Interviewer: The surface in question is a stretch of β-strands and adjoining loops on CheD, a probable chemoreceptor glutamine deamidase from the Terrabacteria group.

The target sequence is: MGDIKQYYLQPGFIYVSKDNYLINTVLGSCISVCIWDCELNFGGMNHYIYSRDKCGERNAKFGDVSTPYLIKLMREYGSEIKNLRAHVVGGGFNPELGSKIGDENSEIAIEILKAYNIIIVTKDLGEATGRKVIFNNSNGEILVYKGINVRRSDWYNDNTK

The starting minibinder, 63 residues long, is: SLFNFYFAFRDDKEFEAVQKIEDAIMNGKSYEEVMKLFEEGEKYFSPVMAVFLLEMIKEFYGV

The two are predicted to dock like this:
Amino acid sequence: MGDIKQYYLQPGFIYVSKDNYLINTVLGSCISVCIWDCELNFGGMNHYIYSRDKCGERNAKFGDVSTPYLIKLMREYGSEIKNLRAHVVGGGFNPELGSKIGDENSEIAIEILKAYNIIIVTKDLGEATGRKVIFNNSNGEILVYKGINVRRSDWYNDNTK
Amino acid sequence: SLFNFYFAFRDDKEFEAVQKIEDAIMNGKSYEEVMKLFEEGEKYFSPVMAVFLLEMIKEFYGV
């Protein structure tokens, strides 16, 4: 157990490794797409904040940039689409914000994964809750804890601009 | 239960070991008693479960 490395994935980033990691993050309205190759036993994860790149920034904080890049990295590392599996987690609603950001973030992930014909194994989306995610990138095991102790910054992500 | 998560337990041994920890916490056992149960159950925990349990135990006891 103590031999498996942990990696905290910050908002706006993508992490893919051929090595075994427990990739974890905290999600408010943000989404993580977790992808692994069930034949080659490696994978990666993103954490994006907004659904679409309207201004052409090509930044991983946008789901329509981040998720295709995660898939591209998997393919560059040798994956075939037919062997990829995905979890989609996050997209919570904060009643104080009254925002559709979580729903839009959820929709873009599903849309892209379906367009690539990637099997979605788990969807744990929405609700008035924050989430902590721990993802094993080698075998697809995942734990999603729906705790309410998510910090306010994880809903705004002001520190990730 | 004490924990609200999406997860399929690997097997009955993992489930039982997690349940022992939950029961001990709910019955007011000490941090040391709960950590002993964690150590005894560690061989049954998936890596994601082990990290989660350790973090939750420490958070609950303020360690």

What kind of evidence do we have?

Designer: Every structure and outcome here is computed, and no binder has been made or measured. Each round makes one or more swaps in the current lead, the best binder so far, and is compared with it. The starting design has no reliable placement on CheD.

Interviewer: Round 1 puts Y6R in the binder's strand and V51S in its third helix. What happens?

Designer: The pair ranks worse. Both swaps trade hydrophobic surface for polarity, but neither design is placed reliably, so contacts cannot explain the result.

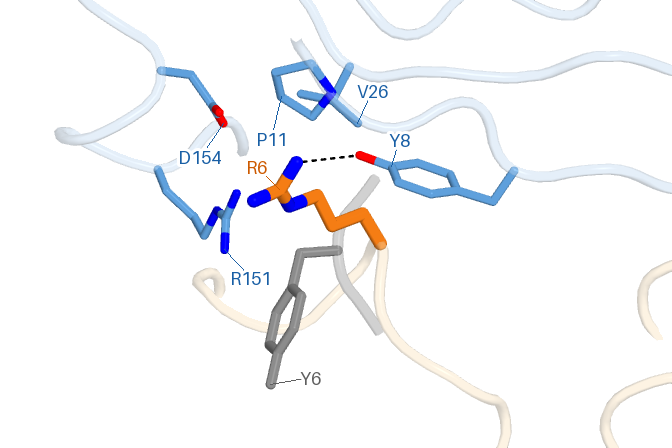
Y6R near target Tyr8, Pro11 and Val26, with the old binder laid onto the new pose, the old side chain gray, the new one orange and target residues blue. Throughout, dashed lines are the polar contacts of just the one model drawn; the description keeps to bonds found in a majority of the models.

Interviewer: And M49E, in the third helix?

Designer: Predicted affinity is lower. A charge may be unwelcome in place of an oily methionine, though the uncertain pose leaves that a guess.

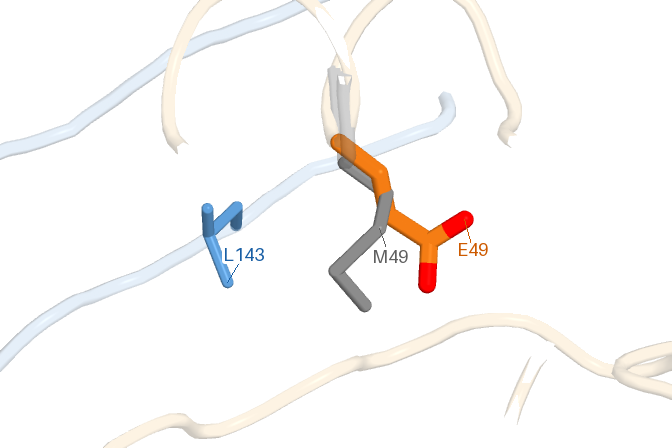
M49E beside target Leu143.

Interviewer: Round 3 combines V48R and F52A on that helix.

Designer: It is predicted to bind worse. One hydrophobic side chain becomes charged and another loses its ring, with no dependable contacts to show which matters.

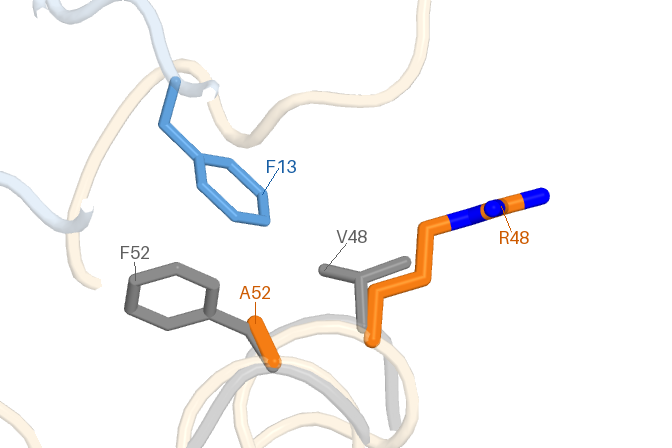
V48R and F52A with target Phe13, the old binder laid onto the new pose.

Interviewer: What about V51E with F52S?

Designer: That ranks worse too. Two neighboring helix positions turn polar, and where the binder sits remains unresolved.

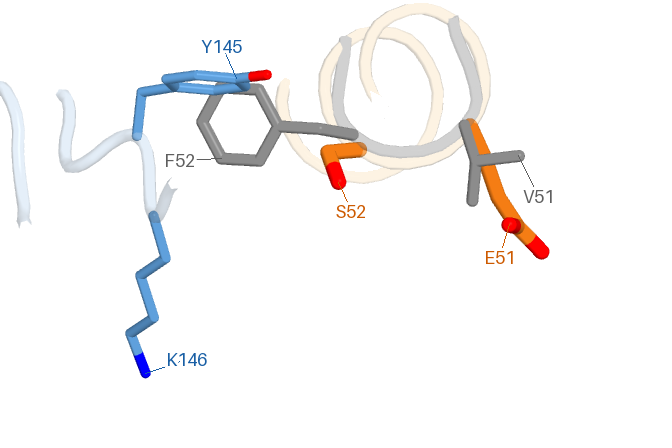
V51E and F52S with target Tyr145 and Lys146, the old binder superimposed on the new pose.

Interviewer: Round 5 makes one loop swap, R10L.

Designer: Predicted affinity is lower. Leucine removes a positive charge, but the model is too uncertain to identify a lost partner.

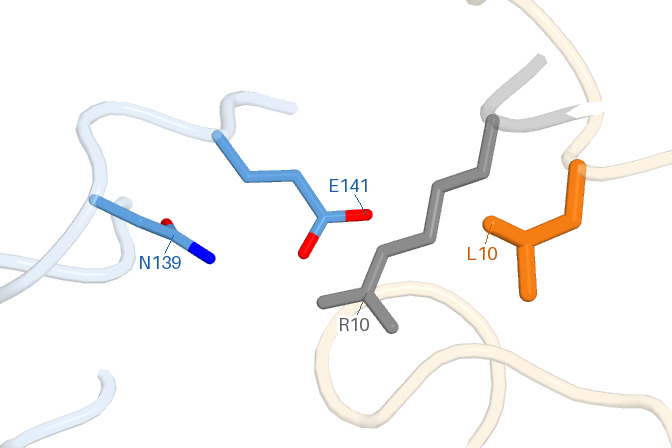
R10L near target Asn139 and Glu141.

Interviewer: How do A50R and F52I fare in the third helix?

Designer: They rank worse, so the starting design remains the current lead. Arginine adds bulk and charge, while isoleucine stays hydrophobic without a ring. Again there is no trustworthy pose to interpret.

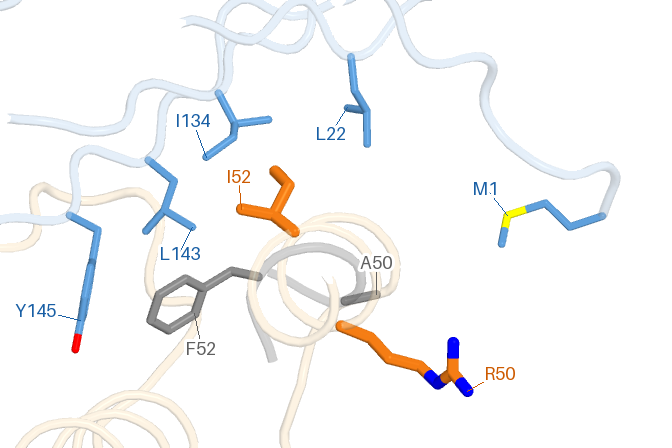
A50R and F52I with target Leu22, Ile134, Leu143 and Tyr145.

Interviewer: Round 7 is F7Y, in the loop after the binder's strand.

Designer: It is predicted to bind far better and becomes the current lead. The binder now has a well-defined position, with its Tyr7 resting against target Leu143. A ring suits that hydrophobic neighbor, but phenylalanine has one too. The only addition is a hydroxyl, and the contacts do not explain its large effect.

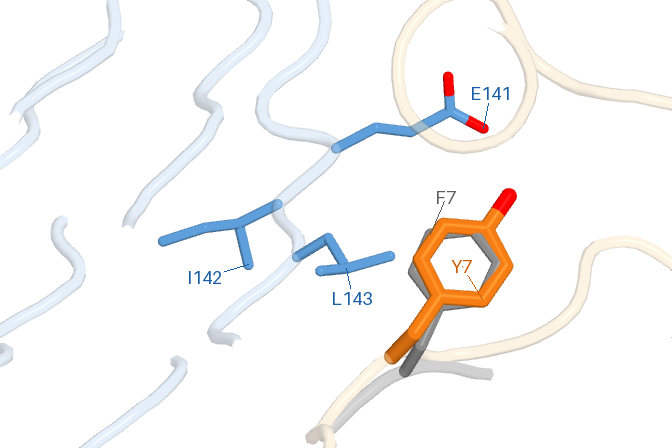
F7Y beside target Glu141, Ile142 and Leu143.

Interviewer: What follows from V48M and E55K, both in the third helix?

Designer: The modelled interface deteriorates sharply. Binder Val48 nestles among target Ile134, Asn136, Glu141 and Leu143, and methionine additionally reaches Leu22, Phe135 and Ile142. Binder Glu55 has a salt bridge to target Lys132, which lysine gives up, hydrogen bonding to target Gln6 instead. Binder Tyr6 and Pro47 also lose packing. The longer side chain may displace the binder, the charge reversal may cost it, or both.

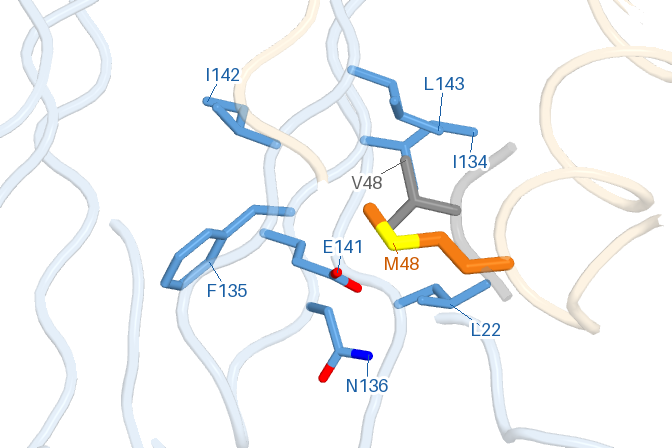
V48M among target Leu22, Ile134, Asn136, Glu141 and Leu143.

Interviewer: Round 9 pairs Y6P in the strand with E42R in the second helix.

Designer: Predicted affinity is much lower. Binder Tyr6 lies against target Thr122 and Val144 and forms a backbone hydrogen bond with the latter. Proline still touches Val144 but loses the rest. It has no amide hydrogen and fits strands poorly, making it the likelier cause, since binder residue 42 contacts target Met1 either way.

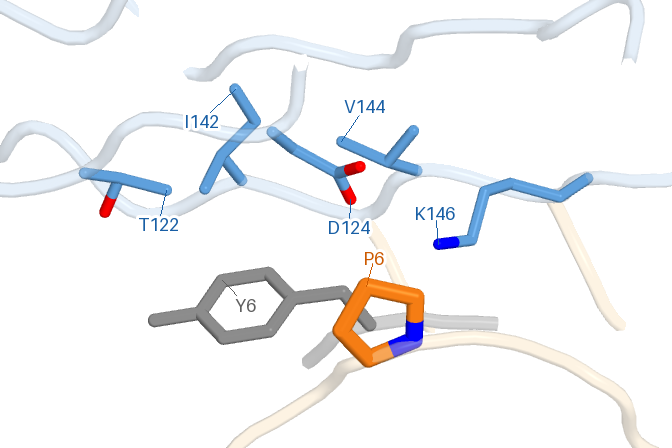
Y6P with target Thr122, Ile142 and Val144.

Interviewer: And F5K alone, also in the strand?

Designer: It ranks far worse. Binder Phe5 covers target Leu143 and Tyr145, and with lysine the binder no longer has a clear placement. That patch probably needs a broad nonpolar partner and tolerates a buried charge badly.

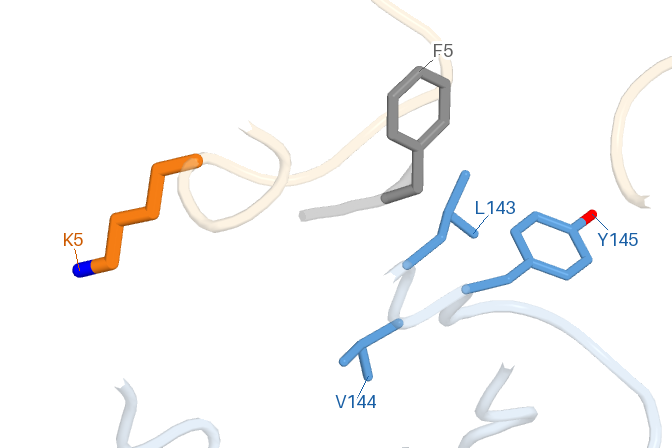
F5K with target Leu143, Val144 and Tyr145, the variant laid onto the earlier design's pose.

Interviewer: Round 11 has N4D in the strand and M49I in the third helix.

Designer: This variant is predicted to bind worse. Aspartate keeps binder Asn4's backbone hydrogen bond to target Lys146 but loses its packing there. Isoleucine only grazes target Leu143, which the longer methionine reaches well. Either loosened contact could contribute.

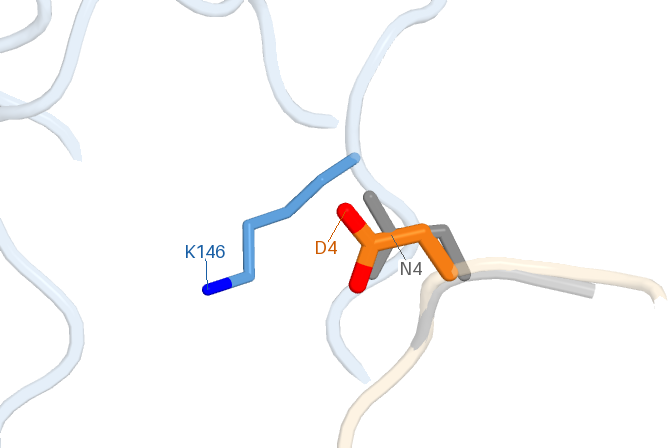
N4D beside target Lys146.

Interviewer: What do the loop swaps Y7F and S46I do?

Designer: Predicted affinity is far lower. Beforehand, binder Tyr7 meets target Leu143, and binder Ser46 just brushes target Met1 and Glu141. Afterward the pose is uncertain. Round 7 suggests that losing the hydroxyl is enough, although isoleucine may add to the cost.

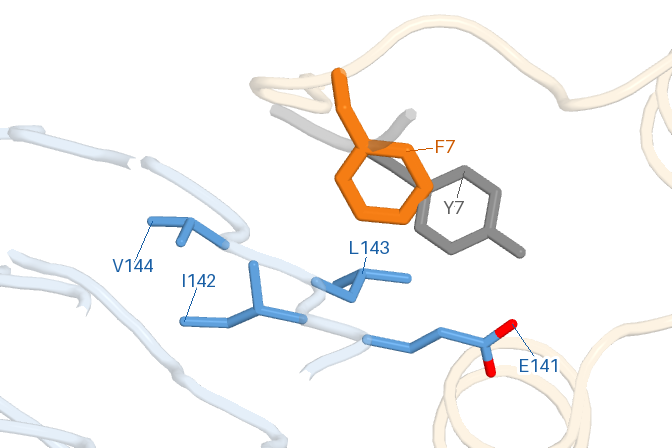
Y7F with target Glu141, Ile142, Leu143 and Val144.

Interviewer: Round 13 brings P47E and M56V to the third helix.

Designer: The ranking is essentially unchanged, and the current lead stays. Glutamate keeps binder Pro47's contacts with target Ile4 and Leu22, loses Met1, and sits near the like charge of target Glu141. Valine gives up binder Met56's contact with target Tyr145. These look like costs, so the contacts do not explain the tie.

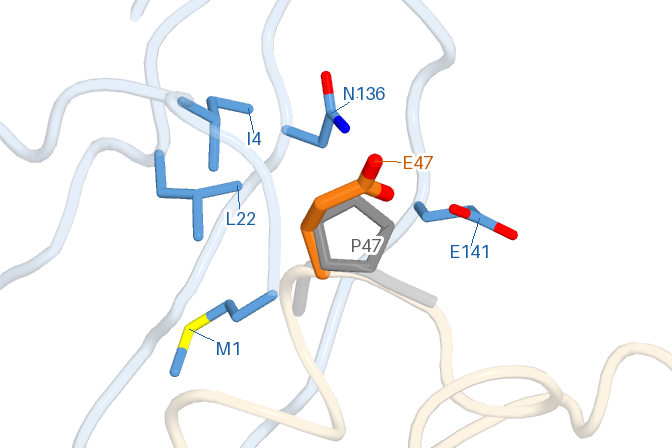
P47E near target Met1, Ile4, Leu22 and Glu141.

Interviewer: And P47A with V51F?

Designer: The modelled interface deteriorates. Of the proline's target partners, alanine retains only Leu22. Binder Val51 touches target Gln6 and Leu22, and phenylalanine extends to Asn24 and Ile134 as well, while binder Glu42 loses target Met1. The extra reach may not repay the lost packing around the target's N-terminus, or the ring may be too bulky.

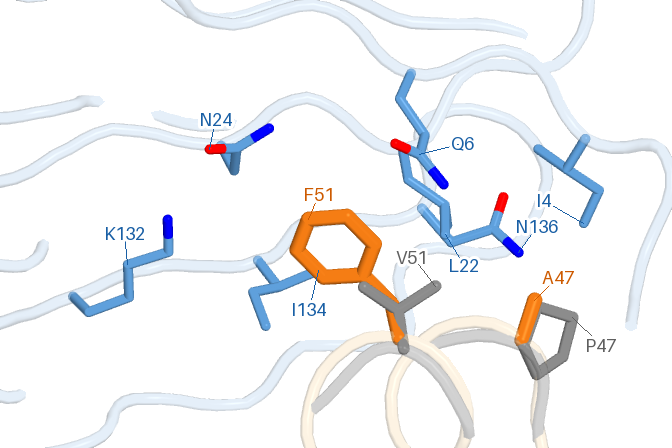
P47A and V51F with target Ile4, Gln6, Leu22, Asn24 and Ile134.

Interviewer: Round 15 places A8K in a loop and F15K in the first helix.

Designer: It ranks better, and both swaps join the current lead. Neither position has a lasting contact with CheD before or after, though binder Tyr6 gains a hydrogen bond to target Thr122. Lysines generally suit exposed surfaces, so the benefit may be indirect, and it cannot be assigned to either swap.

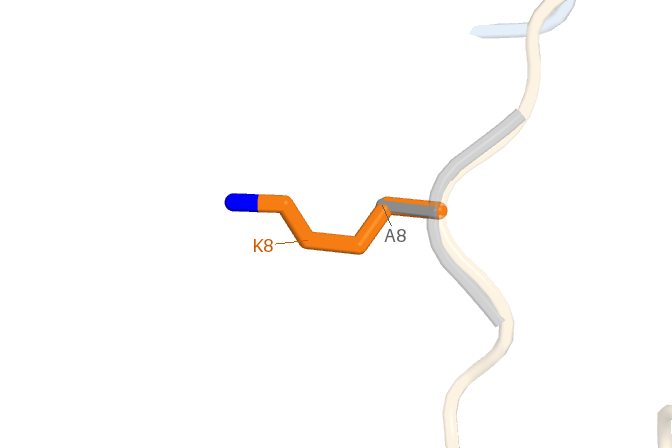
A8K, with no target residue close enough to be drawn.

Interviewer: What comes of Y6S together with V48Y?

Designer: The design is predicted to bind far worse, and its placement becomes unreliable. Serine removes the ring lying against target Thr122, Ile142 and Val144. Tyrosine puts a large ring where valine fits beside target Ile134 and Leu143. Lost packing and crowding are both plausible.

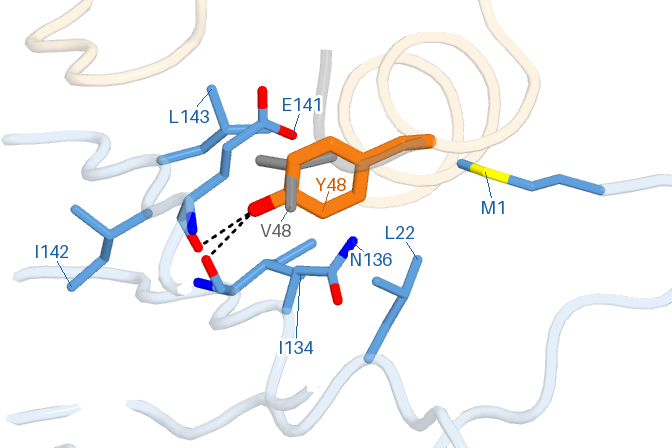
V48Y among target Ile134, Asn136, Glu141 and Leu143.

Interviewer: Round 17 combines V48L and F52K.

Designer: It ranks much worse, again without a clear pose. Leucine enlarges the valine modestly, while lysine replaces the binder ring covering target Leu143 and Tyr145. That resembles F5K, which offers a charge to the same patch, but the two swaps cannot be separated here.

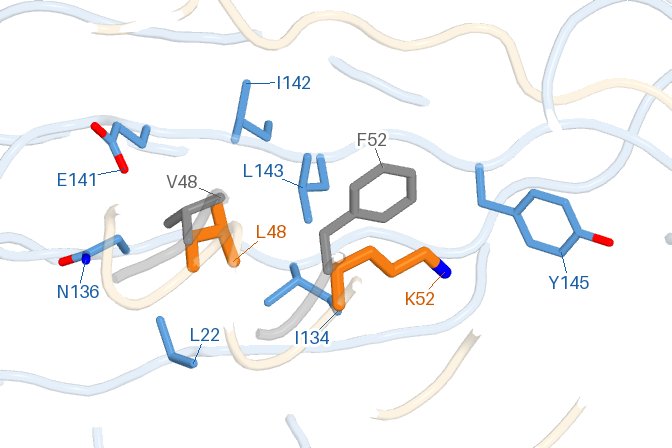
V48L and F52K with target Ile134, Asn136, Leu143 and Tyr145.

Interviewer: How about F5Y in the strand and F60I in the third helix?

Designer: Predicted affinity is higher, and both are carried forward. Tyrosine preserves the aromatic packing against target Leu143 and Tyr145, while binder residue 60 has no steady partner on CheD in either form. Elsewhere, binder Ser1 and Leu2 gain backbone hydrogen bonds with target Asn149, and binder Phe3 settles against target Ile148. A better-seated N-terminus may explain the gain, whichever swap produces it.

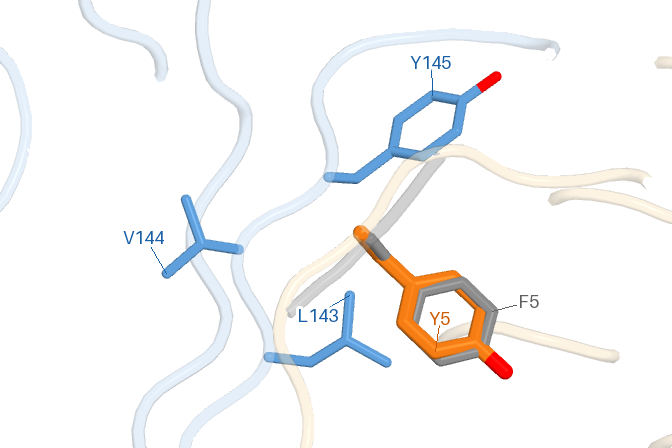
F5Y beside target Leu143, Val144 and Tyr145.

Interviewer: Round 19 is S1Q, at the binder's N-terminus.

Designer: Predicted affinity is about the same, so serine stays. Both residues make a backbone hydrogen bond with target Asn149, which may be why the side chain matters little.

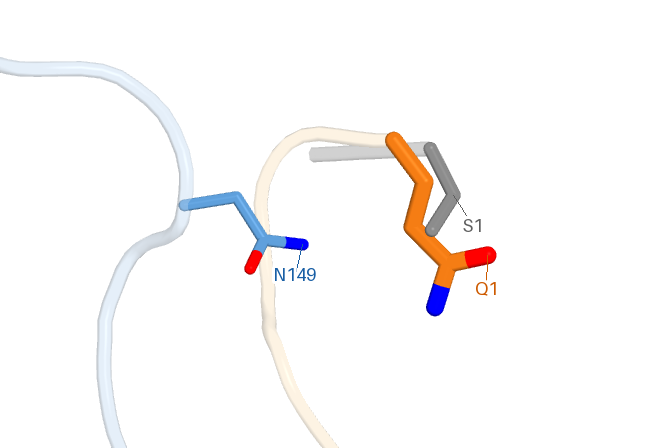
S1Q beside target Asn149.

Interviewer: Which design comes out best overall?

Designer: The one from round 18, carrying F5Y, F7Y, A8K, F15K and F60I. It ranks far better than the start, and its interface is predicted with confidence.

Its sequence is: SLFNYYYKFRDDKEKEAVQKIEDAIMNGKSYEEVMKLFEEGEKYFSPVMAVFLLEMIKEIYGV

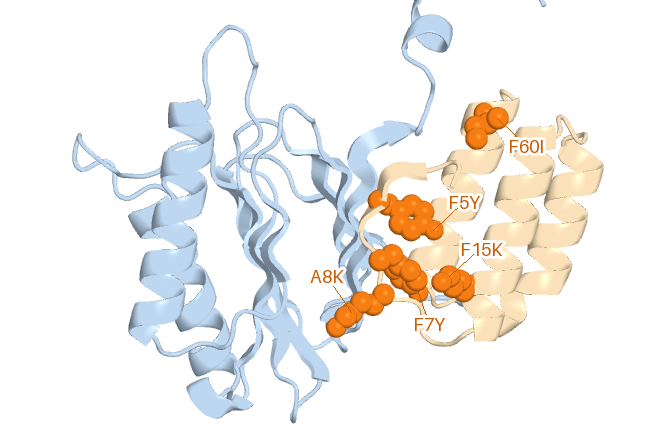
The whole final complex, with the target pale blue, the binder pale orange and side chains that differ from the start as orange spheres.

Interviewer: So what does this target want from a binder?

Designer: The predictions favor a strand that pairs with CheD's backbone, beside a helix that covers its hydrophobic side chains. Binder Leu2, Asn4 and Tyr6 make the backbone bonds, to target Asn149, Lys146, Gly147 and Val144. Target Leu143 and Tyr145 form the central patch, best met by aromatic rings at binder positions 5 and 52 and methionine at 49. Single swaps give the firmest guidance for the binder: tyrosine over phenylalanine at 7, a ring over lysine at 5, methionine over glutamate at 49, and arginine over leucine at 10, which in the final model forms a salt bridge with target Glu141.

Paired swaps suggest, less firmly, keeping the binder's tyrosine at 6, compact valines at 48 and 51, and glutamate at 55 opposite target Lys132. The predictions argue against proline in the strand, larger side chains at 48, losing the ring at 52, and charges aimed at the target's hydrophobic patch.